Engineer: A binder at this site has to hold a largely polar loop while also fitting the hydrophobic and charged side chains around it. The target is the Hypervirulence associated protein TUDOR domain-containing protein from Agaricomycetes, and the binder is an antibody Fv.

The target sequence is: MEIMVEYKKGDHVEYRPIAKGSDNVSHSTGEITNVTEEGGQTKYTIRNDNTGKETTYQPPNIVGRT

The starting Fv is: VH: QVQLVQSGAEVKKPGASVKVSCKASGYTFTYYPLNWMRQAPGQGLEWMGWIHPGWGLTKYADKFQGRVTFTLDTSISTAYMELSRLRSDDTAVYYCAREFTIAEKRSYWGQGTLVTVSS VL: DVVMTQSPLSLPVTLGQPASISCRSSQSLLFDDEYNTLHWYLQKPGQSPQLLIYKASNRASGVPDRFSGSGSGTDFTLKISRVEAEDVGVYYCMQSLHPPPTFGQGTKLEIK

Here is the predicted structure of the unmutated complex.
Amino acid sequence: MEIMVEYKKGDHVEYRPIAKGSDNVSHSTGEITNVTEEGGQTKYTIRNDNTGKETTYQPPNIVGRT
Amino acid sequence: QVQLVQSGAEVKKPGASVKVSCKASGYTFTYYPLNWMRQAPGQGLEWMGWIHPGWGLTKYADKFQGRVTFTLDTSISTAYMELSRLRSDDTAVYYCAREFTIAEKRSYWGQGTLVTVSS
Amino acid sequence: DVVMTQSPLSLPVTLGQPASISCRSSQSLLFDDEYNTLHWYLQKPGQSPQLLIYKASNRASGVPDRFSGSGSGTDFTLKISRVEAEDVGVYYCMQSLHPPPTFGQGTKLEIK
């Protein structure tokens, strides 16, 4: 698998928070506040622009930098 | 400029399989999921599932699990939907659609592929 | 599955007059106290569906401002302030919060 774009703390991103593949229309935006490695897999904690809630996501949840 | 072009109409007998193609252009194919929907004649839309070309992730609606397979040829930016063991109530127009983004504020749908299943 | 119920199913309208379409869901569509995962599509005769409104109230690119969406939770409305000839087609609401995504039955808008 080719390496997708990597993100870092401070990046502002568009992302898909509904992870079950049910939402091809609704995205959110937010800022990456932490990047961690778990079991060889990168994870991104994102603070939502509208609610301020922080949630940790896997790389496929991220659409791109904004 | 984003365009999804689907393969042409098909007529099939019950028990056969059909494979519909969806060729993407005007964007980076591996960045965005593609959804598959269908619409039976005179009826509403039904979601069949979703594939992310960049991660190789798939989700199938429970109704189609075991009968539908999504595949890709990334060298030609093309997605495929194969539906097996066809029956008459699979007659529908099948659509591929690229994921919406806030940056574009636009969704993109293929033109649809009519699949007719009759004996 | 979440049931999406549209009203009316047939909507004849005189050119230049307003139109209103209701959509109700069997479950709340509010995601994470942030937004409603309810979207409106128009399928014009002989065409693929096209997105009109996303997240209940946001117009998609190129959609005229005579289209507006409102509502929250389980009760949503699409309004057209002045119907034009190009607005003819079938309008669908769609929810994307609860797998599988589901569509309303459609509202056929016609010029009378």

Analyst: Every structure and binding effect here is inferred by computation, not observed. Numbering is sequential along each chain and follows no antibody scheme.

Engineer: Does heavy-chain W55→Y + light-chain D32→E lose affinity?

Analyst: No, it gains predicted affinity and becomes the incumbent. Tyrosine covers target M4, P59 and P60 as tryptophan does. The longer light-chain glutamate gives up a salt bridge to target K53 and only grazes it and T51, while light-chain Y35 gains contact with target H27. Neither mutation can take sole credit.

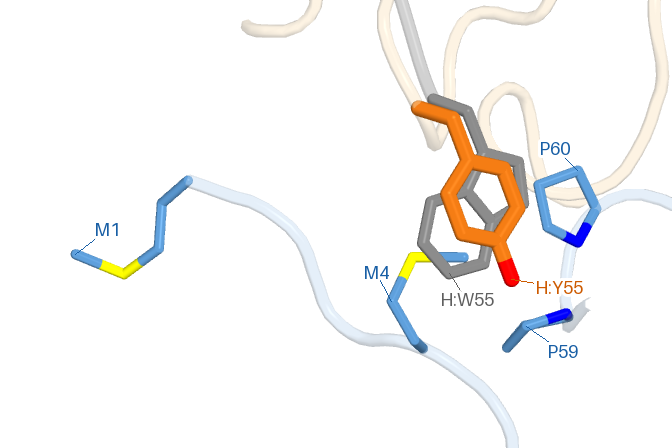
Heavy-chain W55→Y, with the old side chain gray, the new one orange, and target M1, M4, P59 and P60 blue. Only one of the repeated predictions is pictured each time, with dashes for its possible hydrogen bonds; only those that persist from model to model count as bonds in the text.

Engineer: How does heavy-chain Y55→L change affinity?

Analyst: It is predicted to lower it sharply. Tyrosine rests against target M4, P59 and P60, whereas the leucine candidate has no reliable bound structure. Aromatic faces pair well with proline and methionine, so hydrophobicity alone may be insufficient.

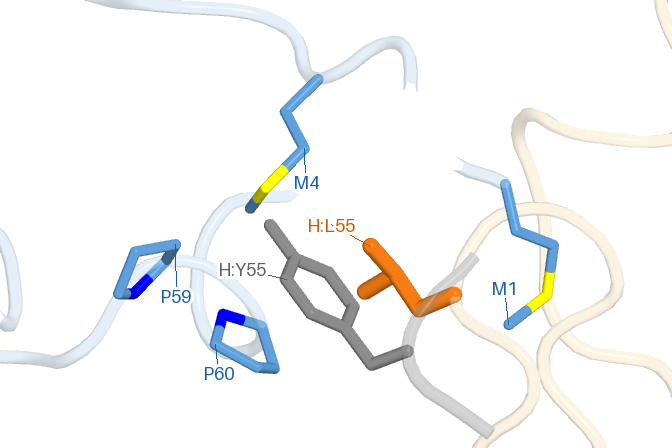
Heavy-chain Y55→L beside target M4, P59 and P60.

Engineer: Tell me whether light-chain L97→Y improves affinity.

Analyst: No, predicted affinity is steady, so the incumbent stays. Either side chain lies against target I18. Elsewhere, light-chain H39 gains packing with target S26, and heavy-chain E99 loses its hydrogen bond to target H27.

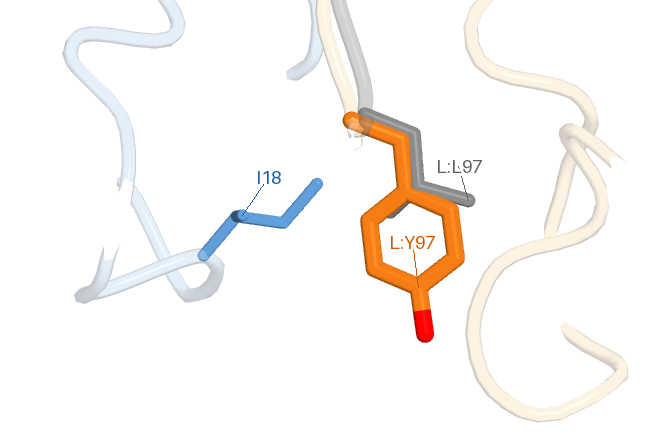
Light-chain L97→Y beside target I18.

Engineer: Say we introduce light-chain Y35→H. Gain, loss or no real change?

Analyst: No real change is predicted, and tyrosine stays. It hydrogen-bonds to target S28 and the S26 backbone, while histidine merely skims that stretch. Shifts elsewhere, including a new hydrogen bond from the heavy-chain A103 backbone to target E14, may compensate.

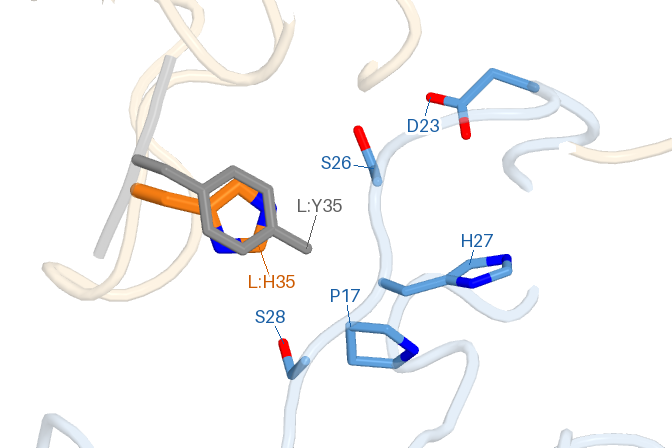
Light-chain Y35→H beside target S26, H27 and S28.

Engineer: Sum up the binding consequence of heavy-chain Y55→V + light-chain K55→S.

Analyst: A steep predicted decline. In the incumbent, the tyrosine covers target M4, P59 and P60, and the lysine hydrogen-bonds to the target H27 backbone. This candidate cannot be placed with confidence. Ring loss would fit the leucine result, but either mutation could contribute.

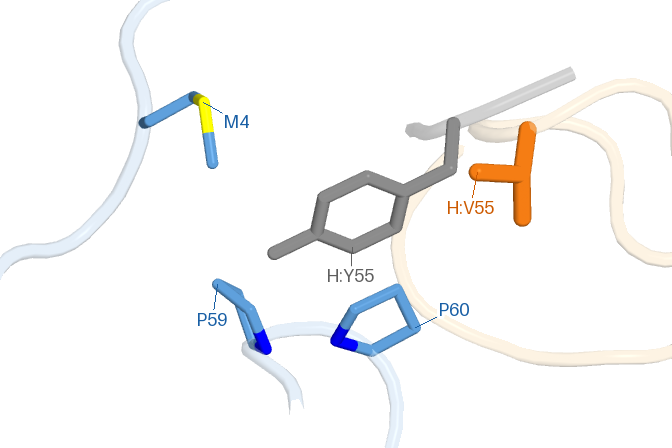
Heavy-chain Y55→V beside target M4, P59 and P60.

Engineer: Can heavy-chain F100→N + light-chain Y35→F be regarded as beneficial?

Analyst: No, the pair is predicted to be inconsequential and is dropped. Asparagine loses packing against target V25 and backbone-mediated hydrogen bonds to N24 and H27. The new light-chain phenylalanine still meets target S26 without tyrosine's hydrogen bonds, suggesting the hydroxyl is dispensable here.

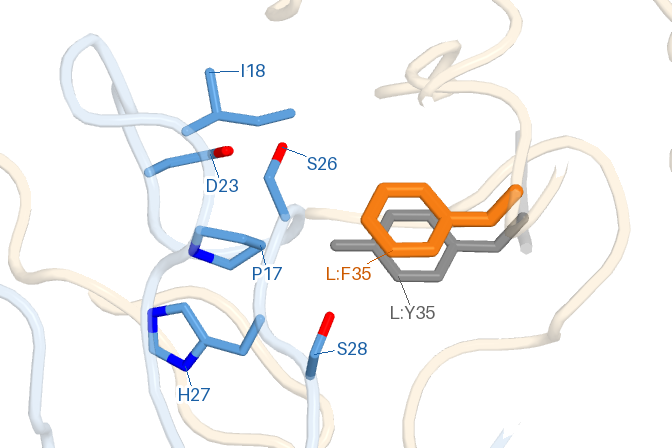
Light-chain Y35→F beside target S26, H27 and S28.

Engineer: Does heavy-chain Y31→H + light-chain E32→D lose affinity?

Analyst: No, computed affinity is preserved, and the incumbent stands. Histidine only brushes target V5, where tyrosine packs, while aspartate restores the salt bridge to target K53. The effects may cancel, or both may be small.

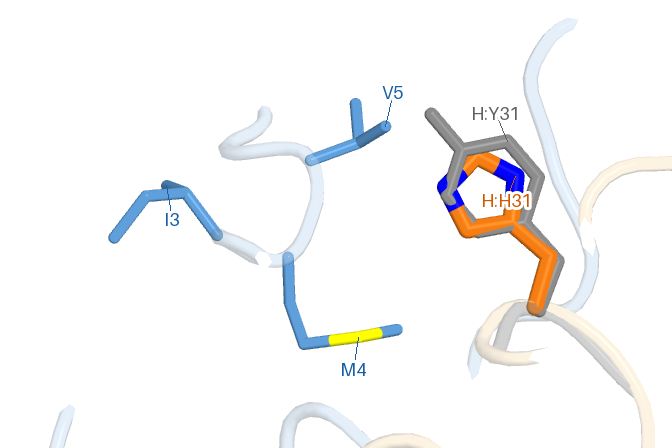
Heavy-chain Y31→H beside target I3, M4 and V5.

Engineer: How does light-chain F31→I change affinity?

Analyst: It is expected to lower it greatly. Phenylalanine lies across target P17 and I18, and with isoleucine no dependable complex emerges. A shorter, branched side chain probably cannot replace that broad ring.

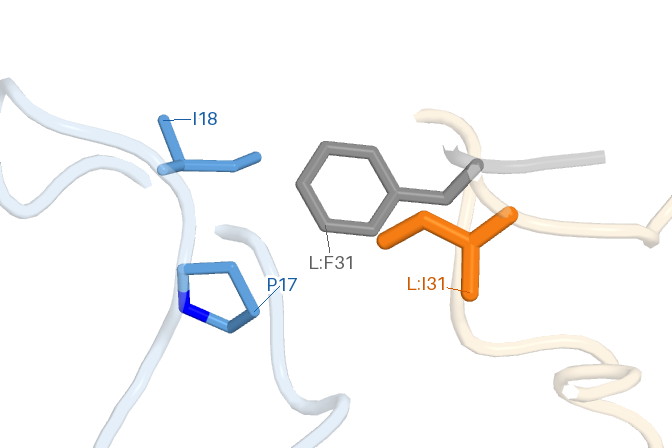
Light-chain F31→I beside target P17 and I18.

Engineer: Does light-chain Y35→R improve affinity?

Analyst: No, predicted affinity drops. Tyrosine sits along target S26, H27 and S28, but this candidate's placement is uncertain. Since candidates with histidine or phenylalanine hold level, a ring may suit this spot better than a long, charged chain.

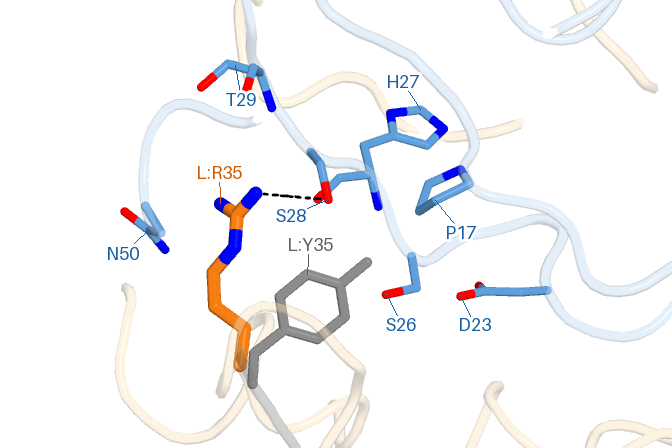
Light-chain Y35→R beside target S26, H27, S28 and N50.

Engineer: Suppose we make heavy-chain I102→L. Gain, loss or neither?

Analyst: A predicted gain, and this is the new incumbent. Leucine keeps the backbone hydrogen bond to target E14 and the packing against E14 and H27, losing contact with target S28. Moving the branch away from the backbone may ease the fit, but the contacts do not explain the gain.

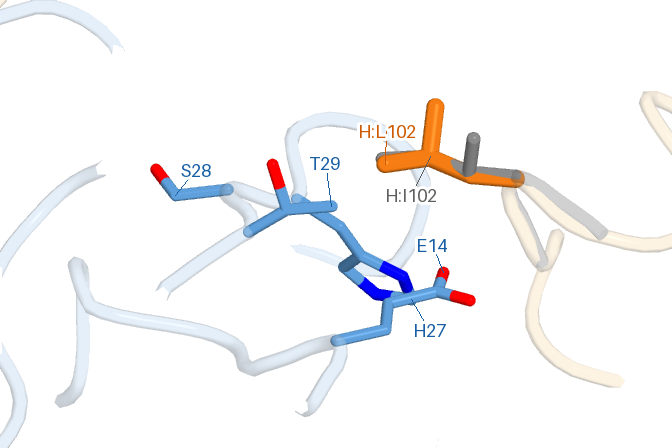
Heavy-chain I102→L beside target E14, H27 and S28.

Engineer: Briefly, what does light-chain F31→V do to binding?

Analyst: It brings a large predicted decline. Valine makes no stable contact where phenylalanine covers target P17 and I18. Light-chain E34 and Y35 also lose hydrogen bonds to target S28, so the ring may help position its whole loop.

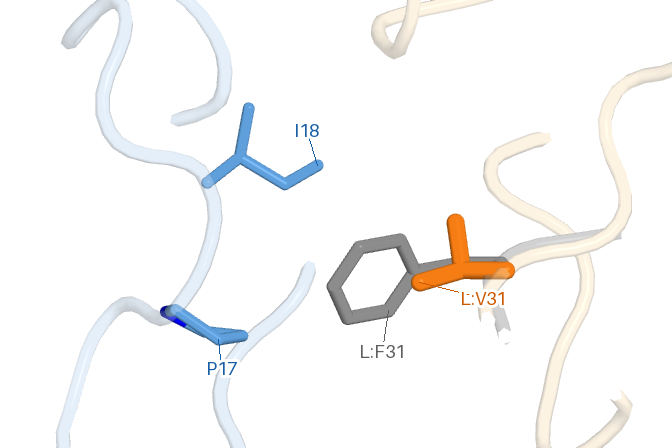
Light-chain F31→V beside target P17 and I18.

Engineer: Is heavy-chain N35→D + heavy-chain Y55→D beneficial?

Analyst: No, it is predicted to be severely detrimental, with no trustworthy bound arrangement. One carboxylate replaces the amide against target N24, and another replaces the ring over target M4, P59 and P60. Burying either charge could be costly, though their effects cannot be separated.

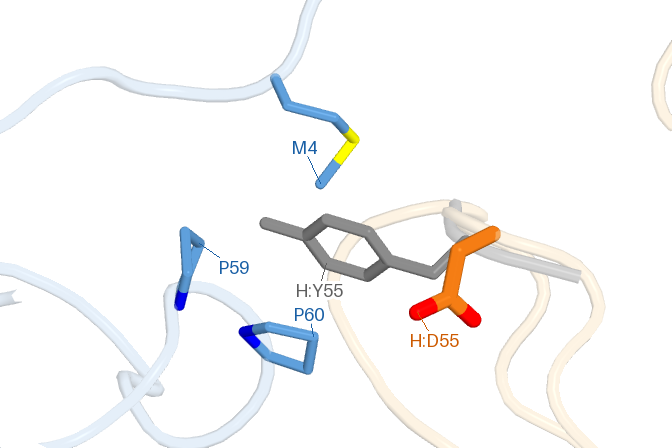
Heavy-chain Y55→D laid onto the incumbent's pose, beside target M4, P59 and P60.

Engineer: Does light-chain L97→I lose affinity?

Analyst: Yes, modelled affinity is lost. Isoleucine scarcely reaches target I18, and heavy-chain N35 loses contact with target N24. Leucine and tyrosine both pack against target I18, so branching next to the backbone may be the problem.

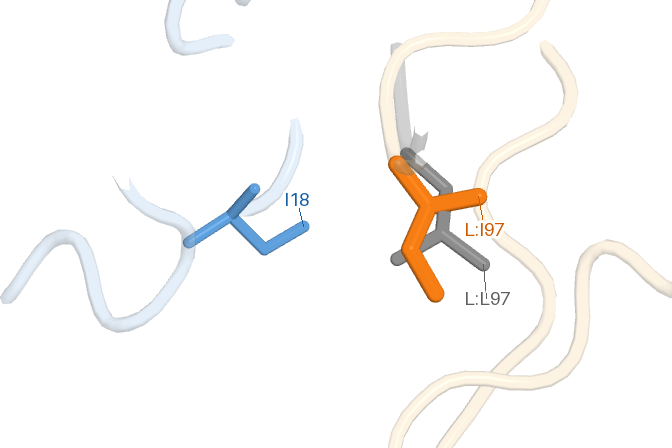
Light-chain L97→I beside target I18.

Engineer: How does light-chain S96→M change affinity?

Analyst: It lowers predicted affinity. Serine hydrogen-bonds to target D23 and S26. Methionine instead leans on target N24 and bonds through its backbone to S22, while light-chain L97 loses contact with target I18. A bulky nonpolar side chain seems poorly matched to this polar turn.

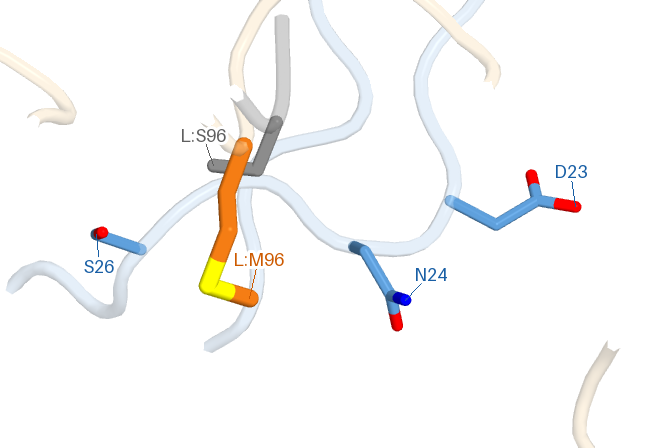
Light-chain S96→M beside target D23, N24 and S26.

Engineer: Tell me whether heavy-chain T30→Y + heavy-chain W50→H improves affinity.

Analyst: No, computed affinity drops steeply. Tyrosine packs against target I3 and histidine against target G21, where the old residues only graze target E2 and S22. These contacts do not explain the loss, and neither mutation is isolated.

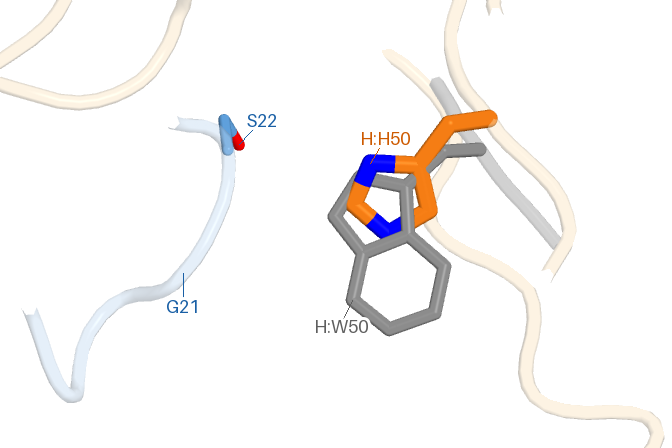
Heavy-chain W50→H beside target G21 and S22.

Engineer: Say we put in light-chain S96→D. Gain, loss or no real change?

Analyst: A predicted gain, making it the incumbent. Aspartate loses serine's hydrogen bond to target D23, keeps one to S26, and adds bonds to the backbone of target N24, V25 and S26. Carboxylates suit successive backbone NH groups, which probably outweighs the heavy-chain contacts lost at target N24.

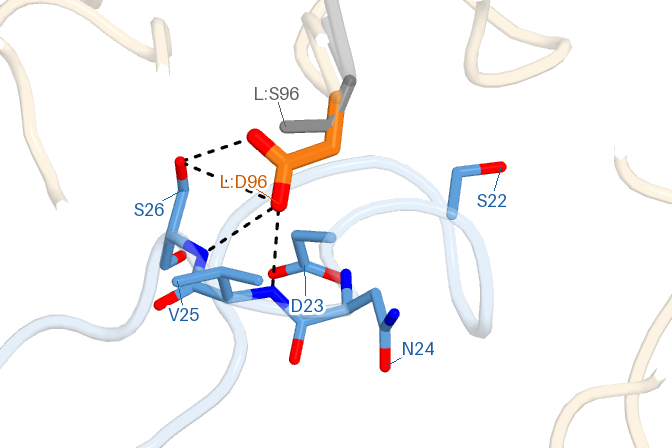
Light-chain S96→D beside target D23, N24, V25 and S26.

Engineer: Sum up light-chain F31→V on this incumbent.

Analyst: Again, a large predicted decline. Valine loses target P17 and only brushes I18, and light-chain Y35 loses its bonds to the target S26 and H27 backbone. The new aspartate apparently cannot make up for the missing ring.

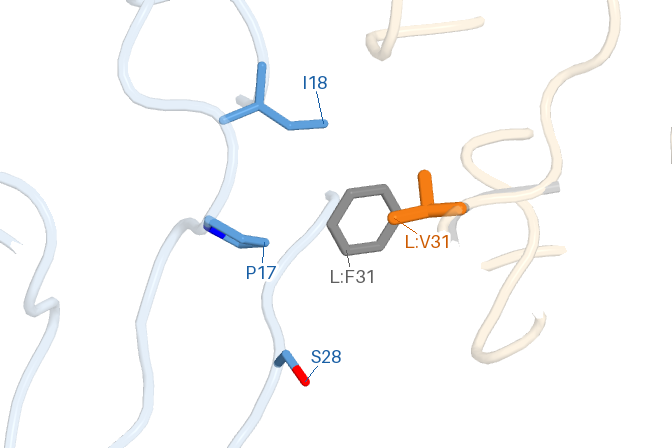
Light-chain F31→V beside target P17, I18 and S28.

Engineer: Can light-chain D96→N + light-chain P99→F be considered beneficial?

Analyst: No, it is modelled as strongly detrimental. Asparagine keeps a hydrogen bond to target S26 but loses the backbone network. Phenylalanine trades proline's packing on target S22 for a glancing contact with K20. The lost charge is a plausible cause, but so is replacing the proline.

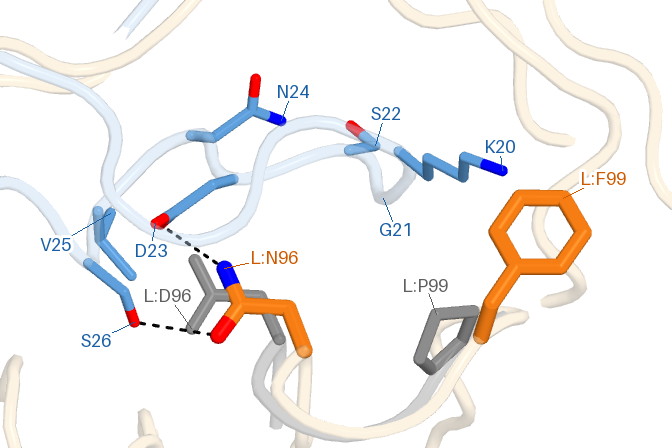
Light-chain D96→N + light-chain P99→F beside target K20 through S26.

Engineer: Which design is best overall?

Analyst: The incumbent, carrying heavy-chain W55→Y + heavy-chain I102→L + light-chain D32→E + light-chain S96→D. It is predicted to bind far better than the start, with a confidently modelled interface.

Its sequence is: VH: QVQLVQSGAEVKKPGASVKVSCKASGYTFTYYPLNWMRQAPGQGLEWMGWIHPGYGLTKYADKFQGRVTFTLDTSISTAYMELSRLRSDDTAVYYCAREFTLAEKRSYWGQGTLVTVSS VL: DVVMTQSPLSLPVTLGQPASISCRSSQSLLFEDEYNTLHWYLQKPGQSPQLLIYKASNRASGVPDRFSGSGSGTDFTLKISRVEAEDVGVYYCMQDLHPPPTFGQGTKLEIK

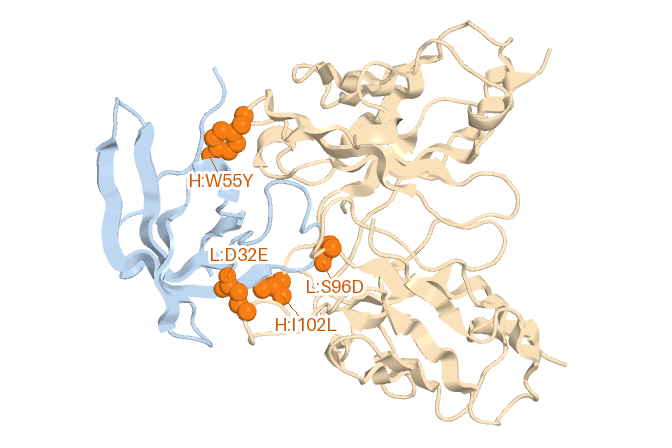
The whole final complex, with the target pale blue, the binder pale orange, and side chains that differ from the start as orange spheres.

Engineer: What does this target want from a binder?

Analyst: The predictions favor aromatic rings on its proline-containing patches: tyrosine at heavy-chain 55 over target M4, P59 and P60, and phenylalanine at light-chain 31 over target P17 and I18. They favor aspartate at light-chain 96 to hold the backbone of target N24 through S26, and leucine at heavy-chain 102 against target E14 and H27. In the final model, heavy-chain E99 and light-chain E32 also form salt bridges with target R16 and K53, respectively, though no candidate isolates their value.

There is some latitude at light-chain 35, where other rings appear acceptable, and at light-chain 97, where leucine or tyrosine serves. The predictions argue against aliphatic replacements at heavy-chain 55 or light-chain 31, arginine at light-chain 35, methionine at light-chain 96 and isoleucine at light-chain 97. Heavy-chain T30, N35 and W50 and light-chain K55 and P99 change only in pairs that fare badly, so keeping them is the cautious choice.